# Side-chain replacements in a minibinder against a Pseudomonas DUF1090 protein

The target was a DUF1090 domain-containing protein from Pseudomonas.

Target sequence: MNRSLLFLLLGTVLPAFAEQLPADVATFISDHQNCEHFSGEEPYDEERRAFLNEQLQGCDQLESRRAELQQRYASDPELLRLLEQHPPL

Starting binder: NEELEILKRISKERIKILQLRAKILKKIVKRIAQRIIQRIRQRGGPNAQQLIIRVHQIAARIYFAIRNFFERIIERIYKRVREVEEELQ

This is the structural model for those sequences.
Amino acid sequence: MNRSLLFLLLGTVLPAFAEQLPADVATFISDHQNCEHFSGEEPYDEERRAFLNEQLQGCDQLESRRAELQQRYASDPELLRLLEQHPPL
Amino acid sequence: NEELEILKRISKERIKILQLRAKILKKIVKRIAQRIIQRIRQRGGPNAQQLIIRVHQIAARIYFAIRNFFERIIERIYKRVREVEEELQ
């Protein structure tokens, strides 16, 4: 699998790149992506519904968390630009 | 048990209708928010970004409030089906 070598290179860069971010910013981005992914899905059964409810916990607080991060990192334009790359749901 | 199967079928249809109504309302909230944000950007001014942040916060709260409202109704429907199912066993 030729993807094995590319995956190793991309995998090692991606985790290292994410680890350079402040933990609160990295967690916000991860949570935002998770909320974006699951918020558009309608569950087809009760088990899927429970899973989605679990995944969507706290998604209504994302914009408040973004505002806190923007205030906390107001002097860091690269972090502010990164936050803007994950637009509100 | 034929009566339980009829209840399950009716309940599935009720849930589908509720999910559709929730989906439509959630889309309306996002569309209205996008239109308000567009007007804020066209007008401009020193407070434009602050206002946009507030619109996103409000829209997210309304979006997930709609989701949670319909979720409580759907949960009650599932609970009723489970109760009938348990009574028959």

All structures and outcomes here were predicted computationally, and none was tested by experiment.

## Mutant 1: Glu71His

With Glu71His in the binder's second helix, the predicted complex appeared less stable than that of the starting design. Neither binder could be placed reliably on the target, so there were no contacts to explain the difference. The start remained the current lead.

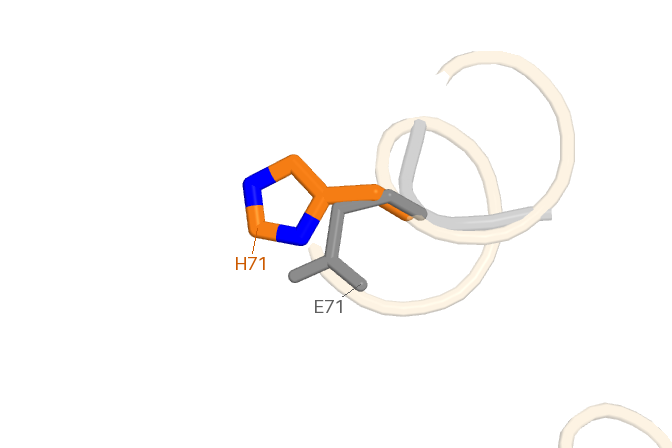
Glu71His, with the old binder laid onto the new pose, the old side chain gray and the new orange; target residues, blue elsewhere, are too distant to be drawn. These views use one predicted model apiece and draw its polar contacts as dashes; the text follows the consensus of the predictions, so the two can differ.

## Mutant 2: Ile53Gln

For the Ile53Gln mutant, predicted binding improved. The binder now took up a defined position, with Gln53, on helix 2, just brushing target Ala67 and Gln70. Such light contacts explained little, though an amide may have suited these largely polar surroundings better than a hydrocarbon. This became the current lead.

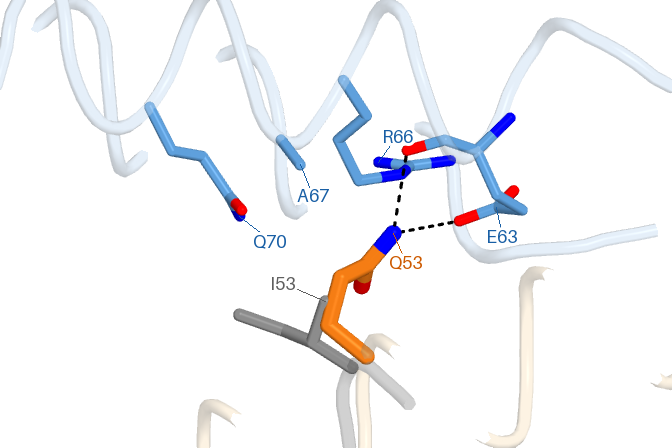
Ile53Gln with target Glu63, Arg66, Ala67 and Gln70.

## Mutant 3: Lys26Asn

With Lys26Asn included, the binder was expected to fall far short of the current lead. Lys26, on helix 1, had only grazed target Glu42, yet the mutant had no reliable placement. Longer-range attraction between lysine and the acidic target may have mattered, and Lys26 stayed.

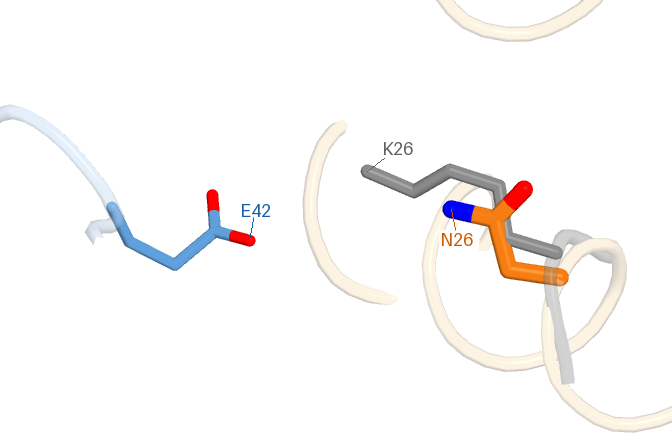
Lys26Asn laid onto the earlier design's pose, with target Glu42.

## Mutant 4: Ile74Tyr

The computed verdict on Ile74Tyr was unfavorable. Ile74, on helix 2, had rested against target Arg49, whereas tyrosine left the binding geometry uncertain. The ring was perhaps too bulky to lie beside that arginine, and isoleucine was kept.

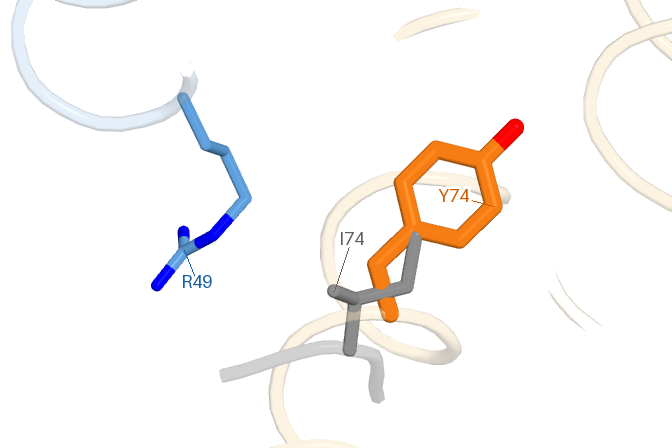
Ile74Tyr with target Arg49.

## Mutant 5: Tyr63Lys

Carrying Tyr63Lys, the modelled complex appeared about as stable as the current lead's. On helix 2, Tyr63 had skimmed target Ser39, while Lys63 hydrogen-bonded to the backbone of Leu89, the target's last residue. However, binder Lys30 lost its own bond to that backbone, and binder Phe64 stopped packing against Leu89. Gain and losses plausibly cancelled, and the current lead stood.

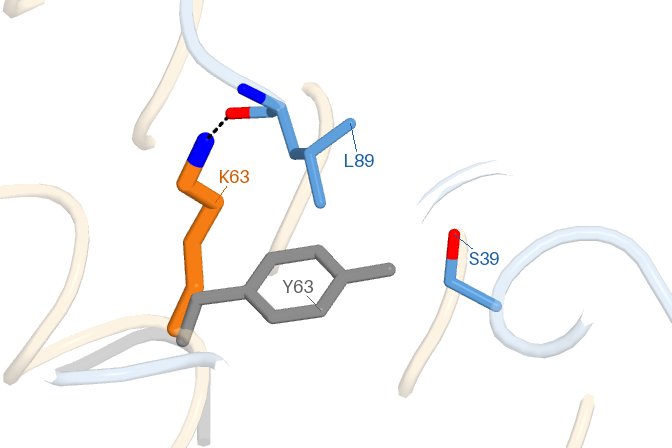
Tyr63Lys with target Ser39 and Leu89.

## Mutant 6: Glu71Gln

For the Glu71Gln mutant, predicted binding deteriorated sharply. In the current lead, Glu71 lay against target Arg49 and Asn53 and formed a salt bridge with the arginine. With glutamine, no dependable arrangement emerged. Since the amide has nearly the same shape, the missing negative charge was the likely cause, and glutamate stayed.

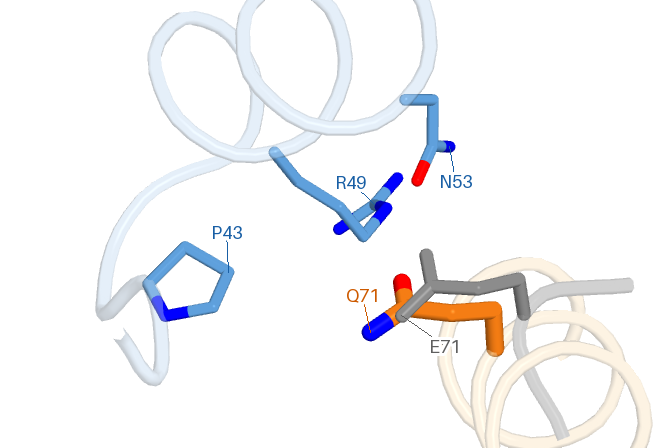
Glu71Gln with target Pro43, Arg49 and Asn53.

## Mutant 7: Tyr78Gln

With Tyr78Gln present, the binder was predicted to underperform the current lead. Tyr78, late in helix 2, had packed against target Glu46, and the mutant could not be positioned with confidence. A flexible amide probably made a poor substitute for the broad ring, which was retained.

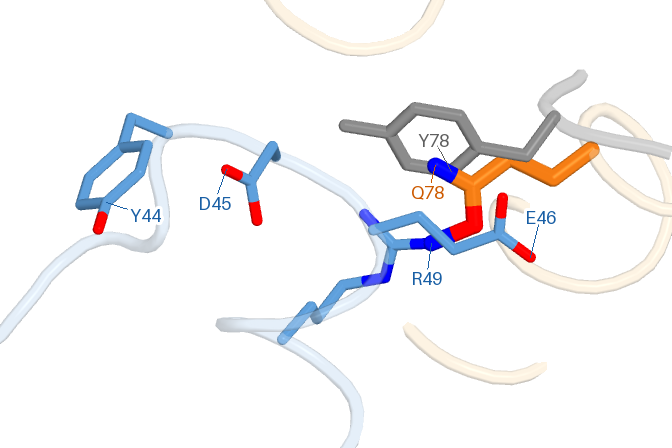
Tyr78Gln with target Tyr44, Asp45, Glu46 and Arg49.

## Mutant 8: Gln19Asp

On Gln19Asp, the predicted binding verdict was strongly favorable. Gln19, on helix 1, had made only glancing contact with target Glu42 and Pro43, but Asp19 formed a salt bridge with target Arg49. Offering that arginine a carboxylate from each helix probably helped fix the binder's orientation. This mutant became the current lead.

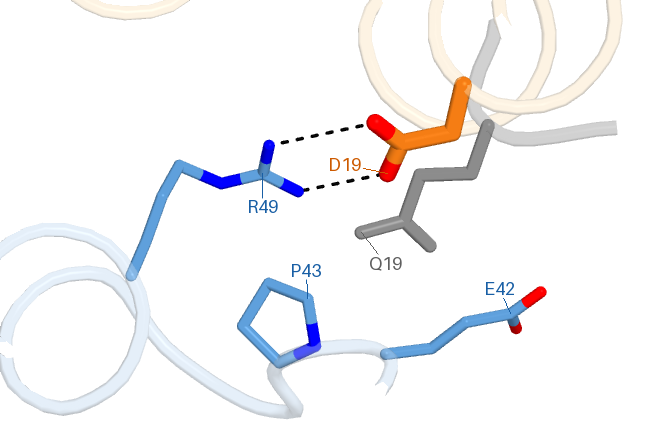
Gln19Asp with target Glu42, Pro43 and Arg49.

## Mutant 9: Ala60Thr and Tyr78Arg

Carrying Ala60Thr and Tyr78Arg, both on helix 2, the computed complex appeared far less stable than the current lead's. Ala60 had lightly touched target Asp60 and Glu63, and Tyr78 had leaned on target Glu46; the mutant's placement was uncertain. Crowding by threonine or loss of the ring could have been responsible, but the effects were inseparable. Both replacements were dropped.

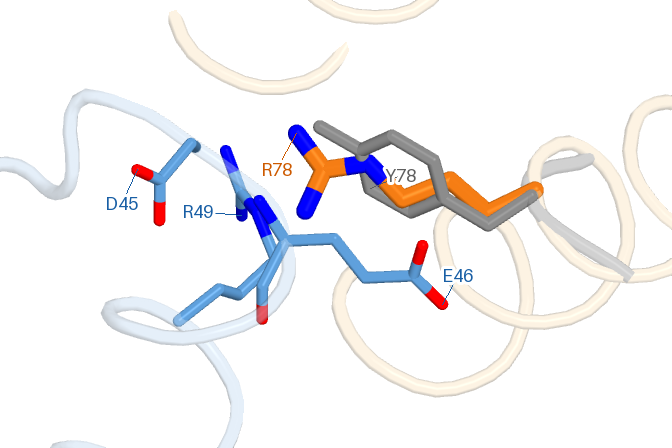
Tyr78Arg laid onto the earlier design's pose, with target Asp45, Glu46 and Arg49.

## Mutant 10: Tyr63Lys and Arg67His

For the mutant combining Tyr63Lys and Arg67His, modelled binding improved. Lys63 again traded a faint contact with target Ser39 for a hydrogen bond to the Leu89 backbone, and binder Phe64 again came off Leu89. One turn along, His67 kept the arginine's hydrogen bond to target Asn53 but not its packing against target Leu56.

The earlier neutral result for Tyr63Lys hinted at a role for histidine, but that comparison preceded Asp19, so neither replacement could be credited alone. Both entered the current lead.

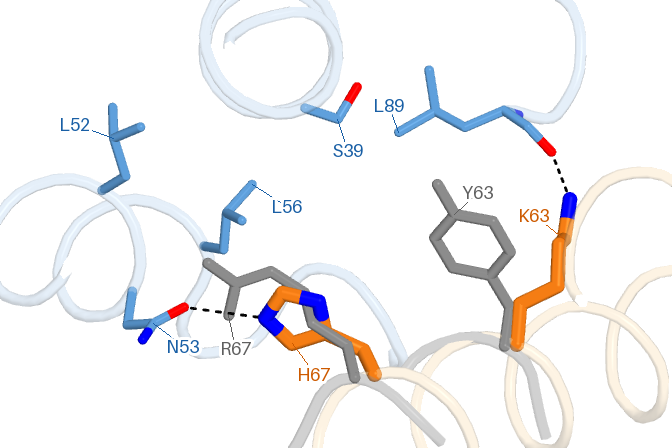
Arg67His and Tyr63Lys with target Ser39, Leu52, Asn53, Leu56 and Leu89.

## Mutant 11: Arg82His

With Arg82His included, the binder was expected to track the current lead closely. Near the end of helix 2, Arg82 had made a salt bridge with target Glu46, while His82 hydrogen-bonded to that residue and packed against it. The exchange seemed roughly even and was not carried forward.

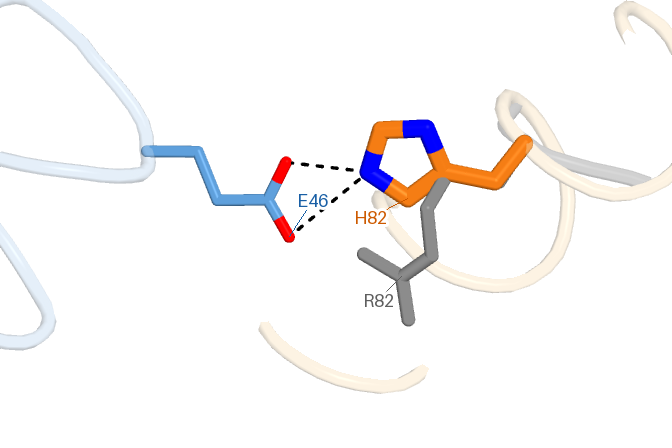
Arg82His with target Glu46.

## Mutant 12: Arg61Tyr and Ile74Thr

For Arg61Tyr with Ile74Thr, the computed verdict was strongly unfavorable. On helix 2, Arg61 had grazed target Asp60 and Ser64, and Ile74 had packed against target Arg49. The mutant found no convincing binding mode and was set aside. It had lost both a positive charge and some nonpolar surface, and this comparison could not apportion the blame.

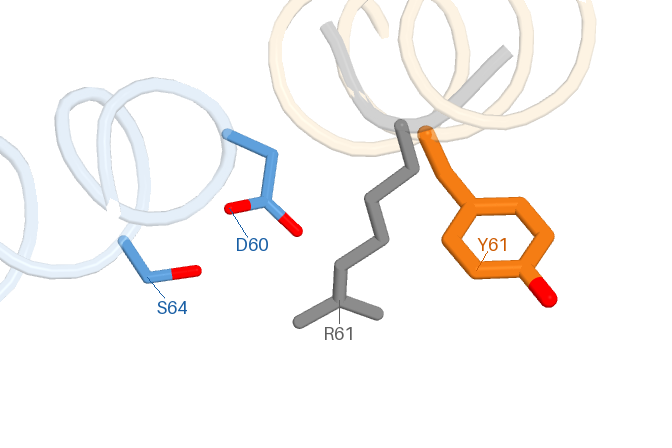
Arg61Tyr laid onto the earlier design's pose, with target Asp60 and Ser64.

## Mutant 13: Arg61Tyr

Carrying Arg61Tyr alone, the predicted complex appeared far less stable than the current lead's, so this replacement was damaging even without Ile74Thr. Tyr61 made no persistent contact with the target. The arginine's marginal contacts hardly explained so large a loss, though attraction to the acidic region around target Asp60 might have. Arg61 stayed.

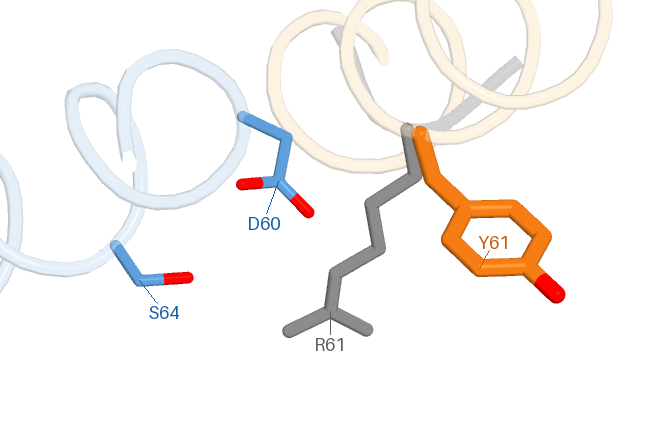
Arg61Tyr with target Asp60 and Ser64.

## Mutant 14: Glu71Tyr

For the Glu71Tyr mutant, computed binding deteriorated severely. By now Glu71 hydrogen-bonded to target Asn53, in addition to its packing and its salt bridge with target Arg49. Tyrosine left the complex ill-defined and was rejected. Like histidine and glutamine, it lacked the carboxylate that this site appeared to need.

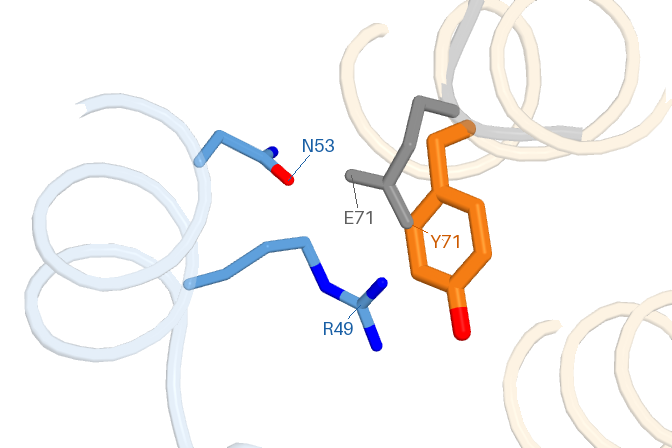
Glu71Tyr laid onto the earlier design's pose, with target Arg49 and Asn53.

## Mutant 15: Tyr78Ile

With Tyr78Ile in place, the binder was predicted to trail the current lead by a wide margin. Isoleucine packed against target Glu46 as tyrosine had, so the contacts did not account for the drop. Hydrophobicity alone was apparently insufficient, and tyrosine remained.

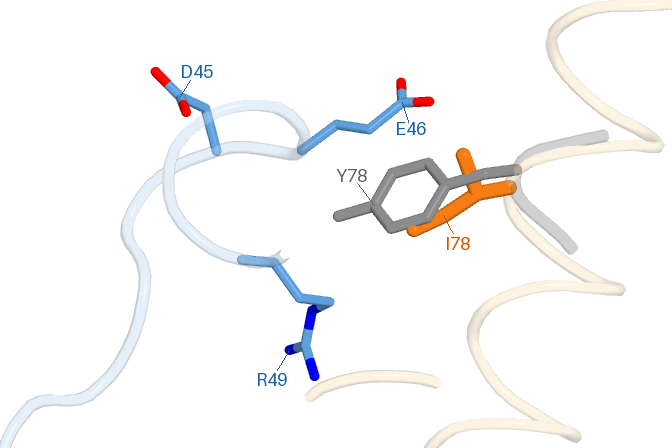
Tyr78Ile with target Asp45, Glu46 and Arg49.

## Mutant 16: Gln53Tyr and Glu71Asp

The predicted verdict on Gln53Tyr with Glu71Asp was strongly unfavorable. Gln53 had hydrogen-bonded to both the side chain and backbone of target Glu63. Tyr53 lost those bonds, stayed against target Ala67, and gained packing and a hydrogen bond at target Gln70. Asp71 kept the salt bridge to target Arg49 and the hydrogen bond to Asn53, but no longer packed against either. Losing the Glu63 bonds, shortening the acid or both could have done the harm, and neither replacement was kept.

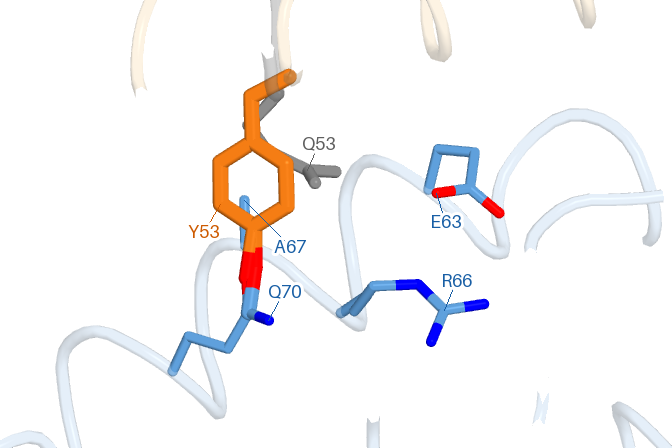
Gln53Tyr with target Glu63, Arg66, Ala67 and Gln70.

## The best design and what the target favored

Mutant 10 was the best overall. It carried Gln19Asp, Ile53Gln, Tyr63Lys and Arg67His, had a confidently modelled interface, and was predicted to bind far better than the start.

Final binder: NEELEILKRISKERIKILDLRAKILKKIVKRIAQRIIQRIRQRGGPNAQQLIQRVHQIAARIKFAIHNFFERIIERIYKRVREVEEELQ

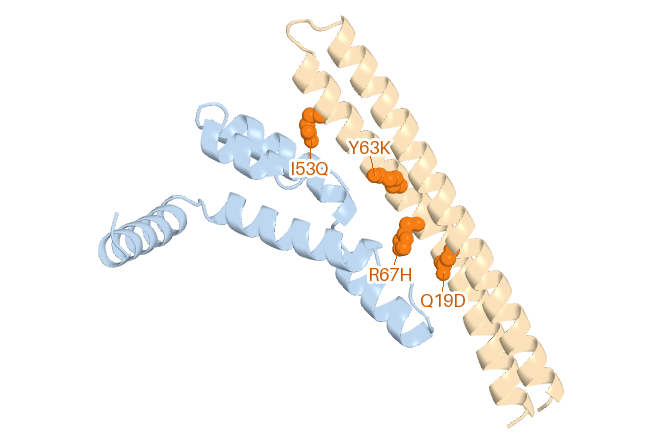
The final complex, with the target pale blue, the binder pale orange and the side chains that differ from the start as orange spheres.

Binder helix 2 carried most of the interface. The predictions most clearly favored acids facing target Arg49, namely Glu71 and, from helix 1, Asp19, with the aliphatic Ile74 alongside. At target Glu46 they preferred tyrosine at binder position 78 and accepted arginine or histidine at 82.

Elsewhere they favored hydrogen-bonding side chains: Gln53 for target Glu63 and, as a pair, Lys63 and His67 for target Leu89 and Asn53. Binder His56 packed against target Glu63 and Pro88, Gln57 against target Glu63 and Ser64, and Phe64 against target Cys59 and Asp60, although these positions were never varied.

The predictions argued against removing the charge at binder position 71, putting tyrosine at 74, or exchanging Tyr78 for glutamine or isoleucine. They also favored keeping the basic Lys26 and Arg61 near the target's acids, however slight their direct contacts looked.